# Designing a nanobody against HypA

Our target is the hydrogenase maturation factor HypA from Planctomycetota.

Target sequence: MHELSIALNVLDIAEQTMNEHPESELVAIHIRLGPMSGVVCEALESAFTIARQQTLYPEVELVIEETQLLIDCPQCRKHQMAISINDLRCRTCGTISGKIVGGRELEIAALEVRDEQLDDTLSRSTDADSKTE

Starting nanobody, numbered sequentially along the chain: QVQLQESGGGLVQPGGSLRLSCAASGSISSFNYIGWYRQAPGKQREPVAISRKSGREFYAEPVKGRFTISRDNAQNKVYLQMNSLKPEDTAVYYCWLDTGSRGLTSWGQGTQVTVSS

In silico complex, binder last:
Amino acid sequence: MHELSIALNVLDIAEQTMNEHPESELVAIHIRLGPMSGVVCEALESAFTIARQQTLYPEVELVIEETQLLIDCPQCRKHQMAISINDLRCRTCGTISGKIVGGRELEIAALEVRDEQLDDTLSRSTDADSKTE
Amino acid sequence: QVQLQESGGGLVQPGGSLRLSCAASGSISSFNYIGWYRQAPGKQREPVAISRKSGREFYAEPVKGRFTISRDNAQNKVYLQMNSLKPEDTAVYYCWLDTGSRGLTSWGQGTQVTVSS
């Protein structure tokens, strides 16, 4: 199942990043997930629950930010929402665009950590090497 | 495209053992995840065991301690040793590989495992 391999990969990246911050405890992994990612949000959540059980962080939470399908509309000359993944017309003016500029996200946005000596500011430094392949 | 072919399925009594083999048509060393899923009649396909490129292994809870996954990157094969088989293990077993991202997923044709007295 593709979602399980994605969940395992997300957890592998998070664990490797946390090795660089041994003073911190991983609490949550924040990801961005677009409608054109090929990944179903509910299926990824289920796969993540299974995958985390055999990691260093078996209770880590997954927080998914669902993004919007955005096109570069040639008539509006700005980024606009498309009608749907099957209909790439500008939602504002109806002009067809083949230039997708948002909605393909599948990436770690942040690692949420807990540290007795520091607040949550360390989370921005732990997501710097997150990438979807 | 990497193609996968399973073998080693069959009929076995409860408590018995089987070893499944999966031959890949190309290199498996570049895939982050390779392993086994299964599908029992009327049920959804579920993960069984996954070998990760990092060397860590994943096992579904019902098979922990009874099943062992291994891989041979030089021969492009992956194996599933199934011990202490139970009737609940009856399913079609699928070899599977994935890059772990929005890359490619490949499935084998499946091999039937039946555990009954």

Every structure and effect we discuss is computed, and none has been confirmed by experiment.

## Across the CDR loops

We begin with a mutation in each of the nanobody's loops: tyrosine 33 to leucine in CDR1, phenylalanine 58 to tryptophan in CDR2, and aspartate 98 to asparagine in CDR3. This mutant comes out behind the starting sequence in the prediction. Neither has a reliable placement on the target, so contacts cannot tell us why.

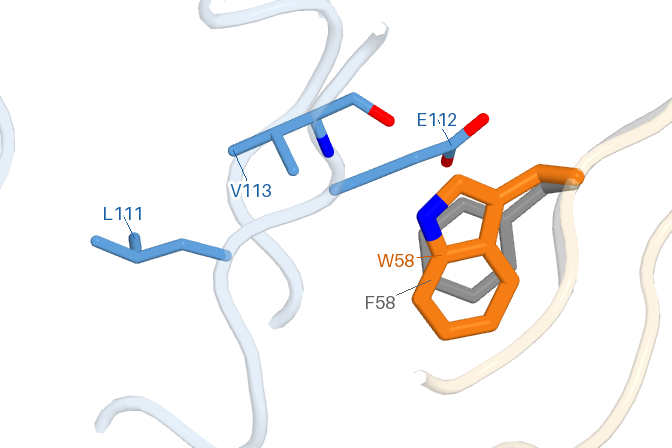
Phenylalanine 58 to tryptophan near target Leu111, Glu112 and Val113, with the old binder overlaid on the new pose, the old side chain gray, the new one orange and the target blue. Only one of the repeated predictions is pictured each time, with dashes for its possible hydrogen bonds; some don't hold up in repeat predictions, and the text doesn't count them.

From the same start, we change phenylalanine 58 to aspartate and, in CDR3, arginine 102 to asparagine and threonine 105 to valine. The modelled interaction gets weaker. Again there is no dependable pose to interpret, and the starting design remains the parent sequence, the best so far.

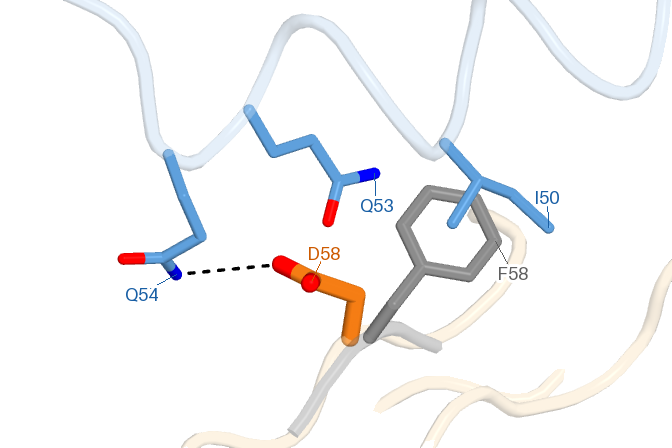
Phenylalanine 58 to aspartate near target Ile50, Gln53 and Gln54, with the old binder overlaid on the new pose.

Now take arginine 52 to leucine in CDR2, phenylalanine 58 to tryptophan, and serine 101 to glutamate in CDR3. The prediction puts this mutant ahead, and we gain a defined pose on the target's helices. Binder Leu52 rests against target Leu8 and Asp12, while binder Trp58 covers target Leu4, Leu8, Ile50 and Gln54. Binder Glu101 makes no consistent contact.

A leucine and a broad indole ring plausibly suit this largely nonpolar patch. But Trp58 was also in our first mutant, so it does not guarantee a pose. All three mutations enter the parent sequence.

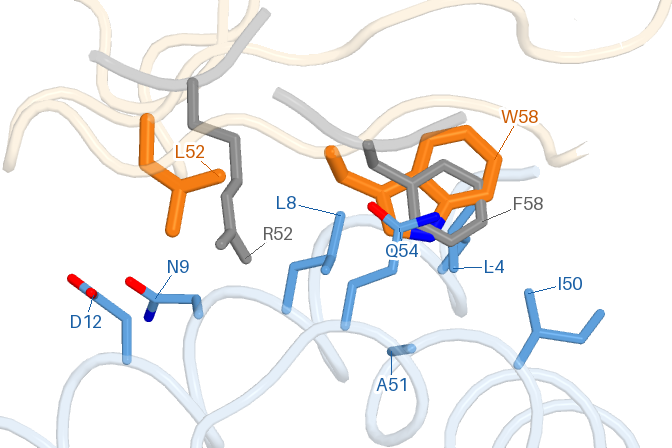
Phenylalanine 58 to tryptophan and arginine 52 to leucine, with target Leu4, Leu8, Asp12, Ile50 and Gln54.

## CDR2 and the neighbouring loops

Within CDR2, we change serine 54 to valine, arginine 56 to serine and glutamate 57 to aspartate. The modelled interaction gets much weaker, and the pose becomes uncertain. In the parent sequence, binder Ser54 hydrogen-bonds to target Asp12, Arg56 forms salt bridges with target Asp12 and Glu15, and Glu57 only grazes target Gln54. Valine has no hydroxyl and serine no charge, so these acids may be left without suitable partners.

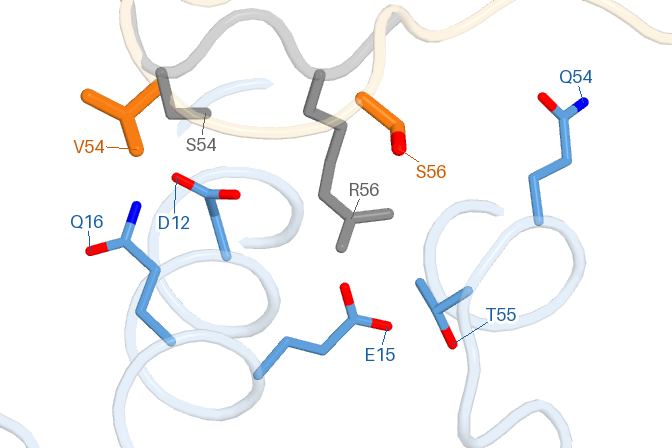
Arginine 56 to serine and serine 54 to valine, overlaid on the parent pose beside target Asp12, Glu15 and Gln16.

Next come tyrosine 33 to aspartate, leucine 52 to phenylalanine and, also in CDR2, tyrosine 59 to phenylalanine. This mutant falls far behind in the prediction and has no settled placement. The parent's Tyr33 lies against target Ser5 and Asn9 and hydrogen-bonds to the latter. Aspartate would trade that surface for a charge, while a ring at 52 may crowd target Leu8. Binder Tyr59 bonds to target Gln54 through its backbone, which phenylalanine could also do.

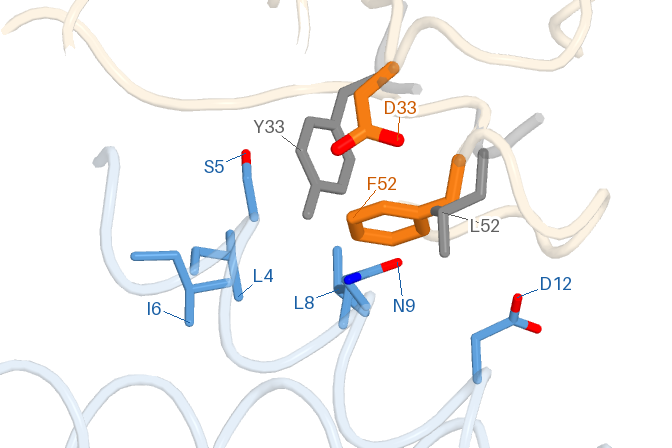
Leucine 52 to phenylalanine and tyrosine 33 to aspartate, overlaid on the parent pose beside target Ser5, Leu8, Asn9 and Asp12.

With leucine 52 to methionine, arginine 56 to histidine and arginine 102 to lysine, the modelled interaction is much weaker. These mutations look conservative, yet the pose is no longer trustworthy. Methionine lacks leucine's branched shape against target Leu8, and histidine is a short, mostly neutral partner for the target's acids. Lysine may not reproduce the hydrogen bond from binder Arg102 to the backbone of target Ser37.

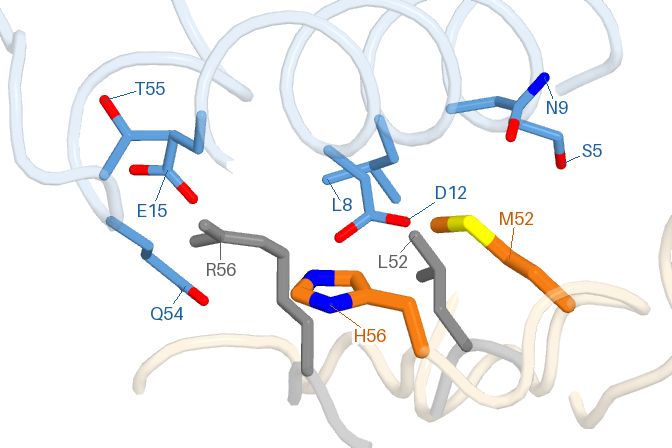
Leucine 52 to methionine and arginine 56 to histidine, with target Leu8, Asp12 and Glu15.

We then combine tyrosine 33 to histidine, arginine 56 to tyrosine and arginine 102 to serine. The prediction places this mutant far behind, without a convincing pose. It alters the ring facing target Ser5 and Asn9 and removes the arginines that reach target Asp12, Glu15 and Ser37. We cannot separate those effects, and the parent sequence stays.

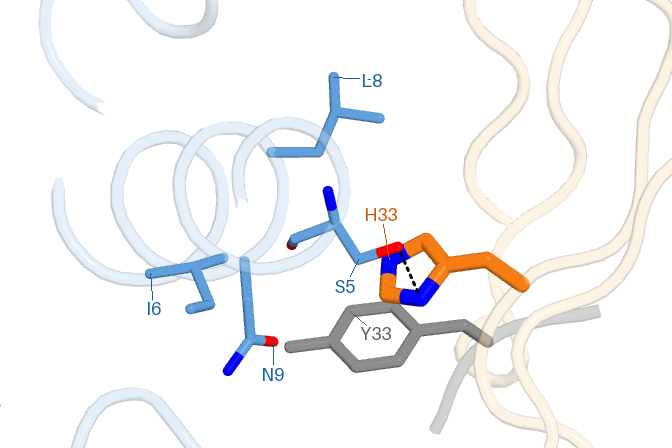
Tyrosine 33 to histidine, with target Ser5, Ile6, Leu8 and Asn9.

## Where CDR1 meets CDR3

Consider asparagine 32 to arginine and tyrosine 33 to leucine in CDR1, with glycine 100 to leucine in CDR3. The modelled interaction gets stronger. Binder positions 32 and 100 had no steady contact before. Now Arg32 hydrogen-bonds to target Asn9 and lies along Ile13, and Leu100 sits against target Ser5 and Asn9. Binder Leu33 gives up the tyrosine's hydrogen bond but touches target Ser5 and Leu8.

Elsewhere, binder Ser54 adds a backbone hydrogen bond to target Asp12 and a contact with Gln16, while binder Tyr37 and Ile50 release target Met1 and Leu4, respectively. Fuller coverage of the helix probably outweighs the losses. We carry all three mutations forward.

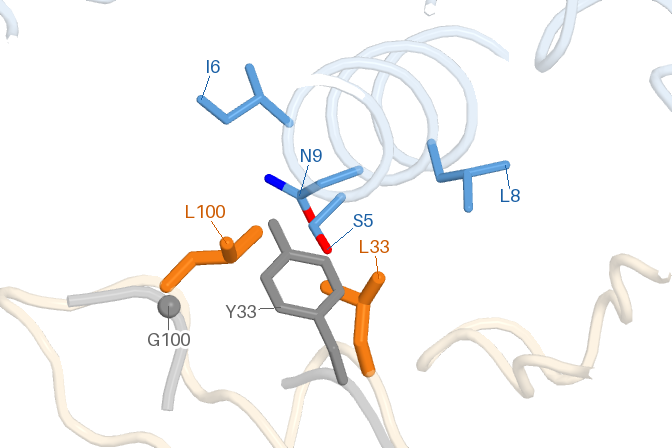
Tyrosine 33 to leucine and glycine 100 to leucine, with target Ser5, Ile6, Leu8 and Asn9.

## Along CDR2

Here we change leucine 52 to valine, arginine 56 to leucine and glutamate 57 to threonine. This mutant comes out ahead in the prediction. Binder Val52 keeps the contacts with target Leu8 and Asp12, and Thr57 still just brushes target Gln54. Position 56 exchanges its salt bridge to target Glu15 for packing against Leu8, Leu11, Asp12 and Thr55.

Meanwhile binder Arg32 gains a salt bridge to target Asp12, although it packs less on Asn9 and binder Leu33 slips off target Leu8. So position 56 need not be positive, perhaps because leucine fits the nonpolar surface while Arg32 supplies a charge nearby. This becomes the parent sequence.

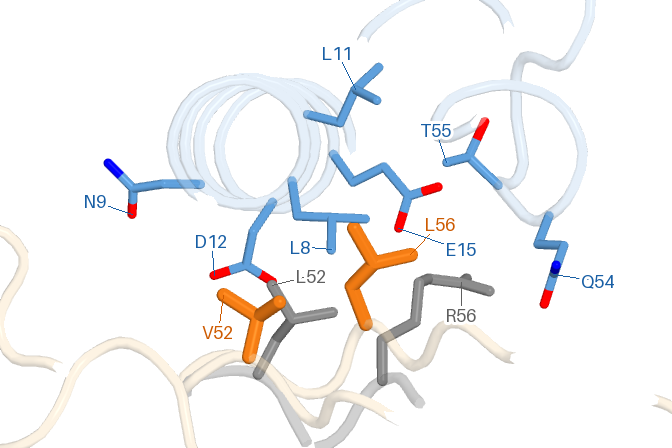
Arginine 56 to leucine and leucine 52 to valine, with target Leu8, Leu11, Asp12, Glu15 and Thr55.

The next mutant carries serine 54 to arginine, leucine 56 to lysine and tryptophan 58 to threonine. Its modelled interaction is much weaker, with no reliable pose. Extra positive charge might seem to suit target Asp12 and Glu15. But the mutant loses the serine hydroxyl that bonds to Asp12, the leucine against target Leu11, and the ring spanning target Leu4, Leu8 and Ile50. Charge apparently cannot replace that fit.

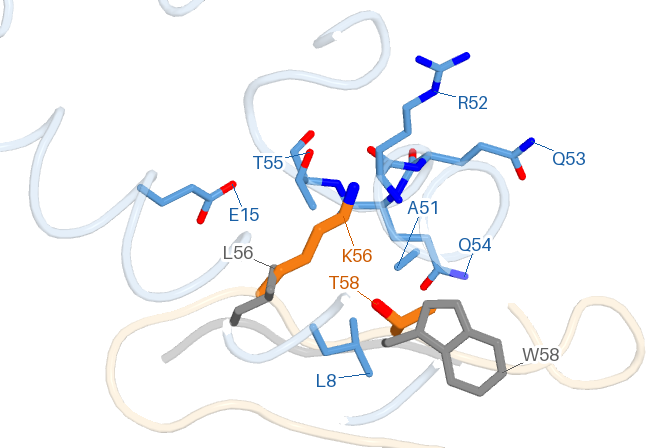
Leucine 56 to lysine and tryptophan 58 to threonine, overlaid on the parent pose beside target Leu8, Glu15, Ala51, Gln54 and Thr55.

## CDR3 and the adjoining surface

We now take valine 52 to leucine, with aspartate 98 to asparagine and threonine 99 to aspartate in CDR3. The modelled interaction strengthens. Binder Leu52 meets the same target residues as valine did. Where Asp98 barely reached target Ser5, Asn98 hydrogen-bonds to target Asn9, and Asp99 lightly touches Asn9 from a position that had no steady contact.

Binder Arg32 trades its own hydrogen bond to Asn9 for packing along target Asn9, Asp12 and Ile13, and binder Leu56 leaves target Leu8 and Leu11. An amide can both donate and accept hydrogen bonds, which may make Asn98 a good partner here. It did not help our first mutant come out ahead, so context seems to matter. All three mutations join the parent sequence.

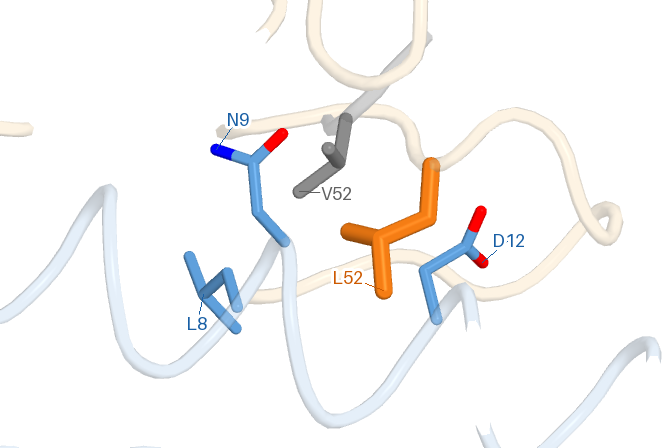
Valine 52 to leucine, with target Leu8, Asn9 and Asp12.

What about leucine 33 to methionine, isoleucine 50 to leucine in CDR2, and asparagine 98 to threonine? The mutant lands far behind in the prediction, and its placement is uncertain. In the parent sequence, binder Leu33 touches target Ser5, Leu8 and Asn9, and binder Ile50 also meets Leu8. Both replacements remain nonpolar, so shape may matter, or threonine may be too short to preserve the bond to target Asn9.

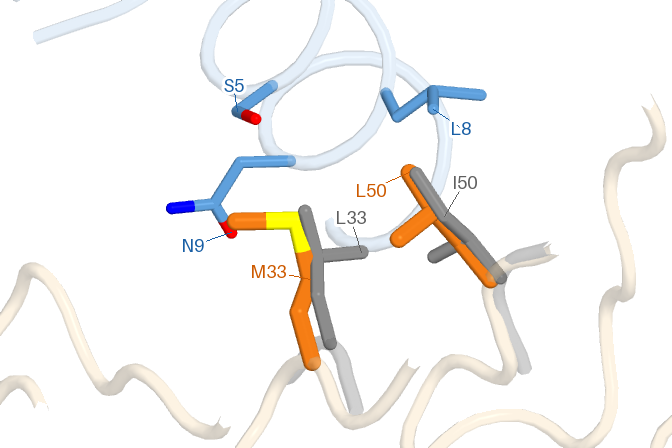
Leucine 33 to methionine and isoleucine 50 to leucine, with target Ser5, Leu8 and Asn9.

## CDR1 and its neighbours

Changing arginine 32 to tryptophan, leucine 52 to tryptophan and leucine 56 to phenylalanine makes the modelled interaction much weaker. No clear pose survives. The parent's Arg32 forms a salt bridge with target Asp12 and a hydrogen bond with Gln16, and tryptophan cannot supply that charge. Large rings may also be too bulky where binder Leu52 meets target Leu8, and where Leu56 now meets target Glu15 and Thr55.

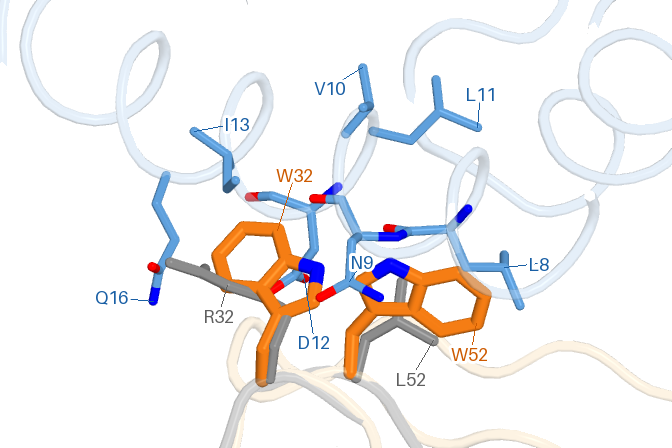
Arginine 32 to tryptophan and leucine 52 to tryptophan, overlaid on the parent pose beside target Leu8, Asn9, Asp12, Ile13 and Gln16.

Next we make arginine 32 to asparagine, asparagine 98 to aspartate and aspartate 99 to leucine. This mutant comes out far behind in the prediction, though it keeps a pose we can read. Binder Asn32 hydrogen-bonds to target Asn9 but loses arginine's reach to Asp12, Ile13 and Gln16. Binder Asp98 only skims target Ser5, and Leu99 has no lasting contact.

The losses spread: binder Lys53 stops packing on target Gln16, Ser54 leaves target Glu15, and Leu100 loses its backbone bond to target Asn9. That suggests these contacts support one another.

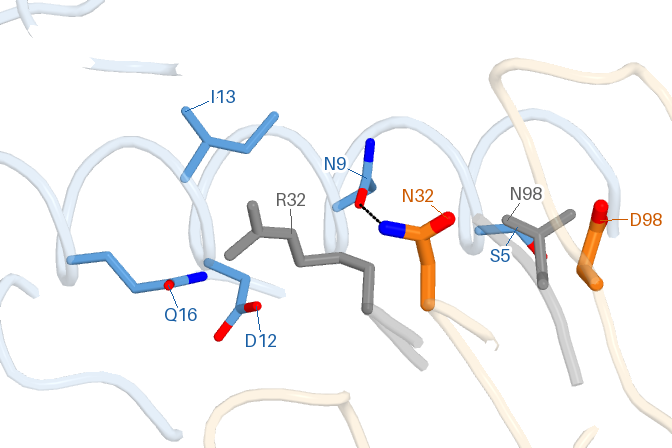
Arginine 32 to asparagine and asparagine 98 to aspartate, with target Ser5, Asn9, Asp12, Ile13 and Gln16.

For arginine 32 to alanine, tryptophan 58 to isoleucine and glutamate 101 to phenylalanine, the modelled interaction gets much weaker. Binder Ala32 scarcely reaches target Asn9 and Asp12. Binder Ile58 retains target Gln54 but loses Leu4, Leu8, Ile50 and Ala51. Binder Phe101 actually broadens the contact, from target Ile13 alone to include Asn9, Val10 and Ile108, but that apparently cannot offset shrinking the other two side chains.

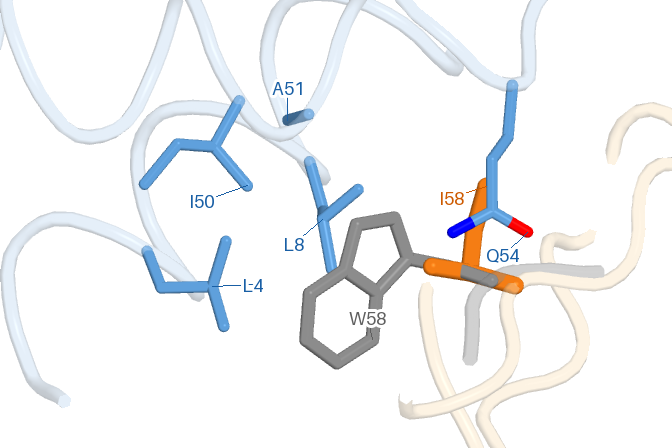
Tryptophan 58 to isoleucine, with target Leu4, Leu8, Ile50, Ala51 and Gln54.

We move to arginine 32 to tyrosine, leucine 56 to tyrosine and glutamate 101 to leucine. The prediction leaves this mutant far behind, with its pose unresolved. Leucine at 101 could plausibly suit target Ile13. However, the salt bridge from binder position 32 to target Asp12 is no longer possible, and a ring at 56 may fit poorly beside target Glu15 and Thr55.

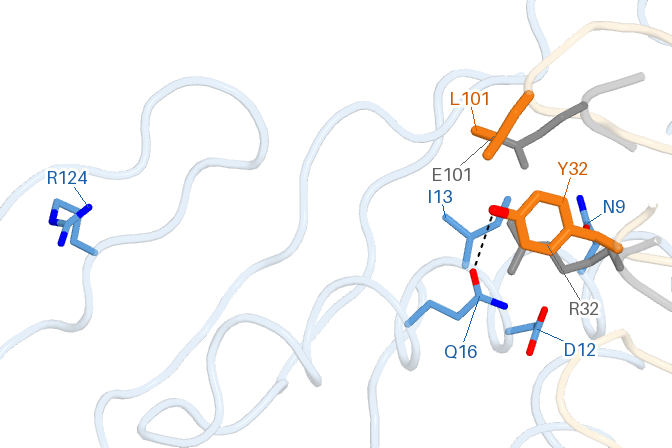
Arginine 32 to tyrosine and glutamate 101 to leucine, with target Asn9, Asp12, Ile13 and Gln16.

Take arginine 32 to isoleucine, together with lysine 53 to threonine and tyrosine 59 to asparagine in CDR2. Here the modelled interaction weakens greatly, and no dependable pose emerges. Isoleucine cannot make arginine's polar bonds, and threonine may not reach target Gln16 as lysine does. Binder Lys53 and Tyr59 also make backbone hydrogen bonds to target Asp12 and Gln54, respectively, which a shifted loop could lose. We keep the parent sequence.

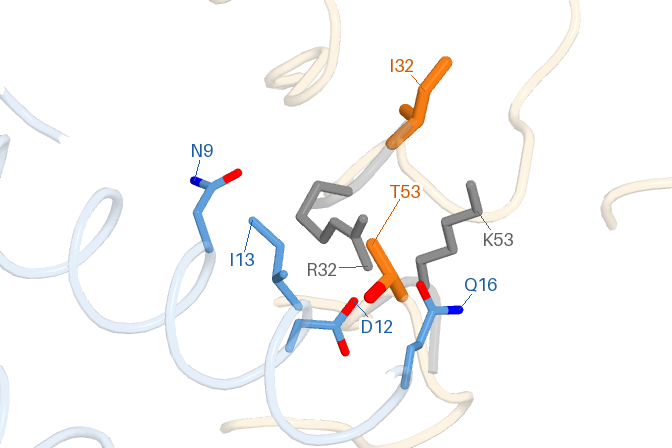
Arginine 32 to isoleucine and lysine 53 to threonine, overlaid on the parent pose beside target Asn9, Asp12, Ile13 and Gln16.

## The whole interface

Our best design is the mutant that restored Leu52 and added Asn98 and Asp99. It also carries Arg32, Leu33, Leu56, Thr57, Trp58, Leu100 and Glu101 from earlier mutants. It comes out far ahead of the start in the prediction, with a confidently modelled interface.

Final sequence: QVQLQESGGGLVQPGGSLRLSCAASGSISSFRLIGWYRQAPGKQREPVAISLKSGLTWYAEPVKGRFTISRDNAQNKVYLQMNSLKPEDTAVYYCWLNDLERGLTSWGQGTQVTVSS

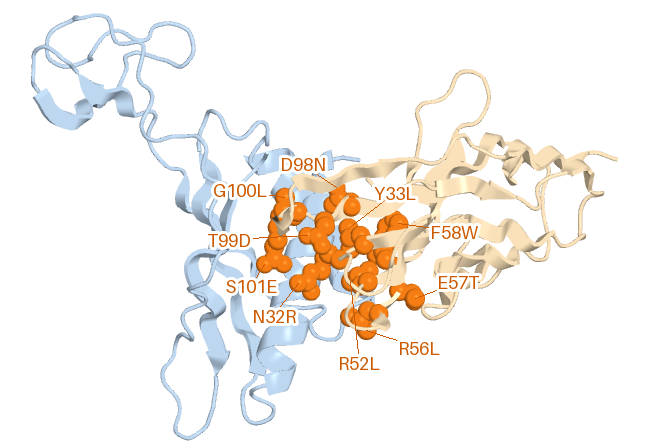
The final complex, with the target pale blue, the binder pale orange, and side chains that differ from the start as orange spheres.

So what does HypA want from a binder? Because the mutations came in groups, each preference is an inference. The predictions favor covering the helix that runs through target Leu4 to Gln16, along with the neighbouring patch at target Ile50, Ala51 and Gln54. On the nonpolar side, they favor a broad tryptophan at binder position 58 and aliphatic side chains around it: leucine at 33, 56 and 100, isoleucine at 50, and leucine or valine at 52.

On the polar side, they favor a long, positive arginine at binder position 32 for target Asp12 and Gln16, a small serine at 54 for Asp12, and an asparagine at 98 for target Asn9. Backbone hydrogen bonds from binder positions 53, 54, 59 and 100 complete the fit.

The predictions argue against replacing Arg32 once it is in place, shrinking Trp58, or putting aromatic rings at 52 or 56. They also caution against assuming that a similar side chain will do, since both mutants that swapped a contacting leucine for methionine fall far behind.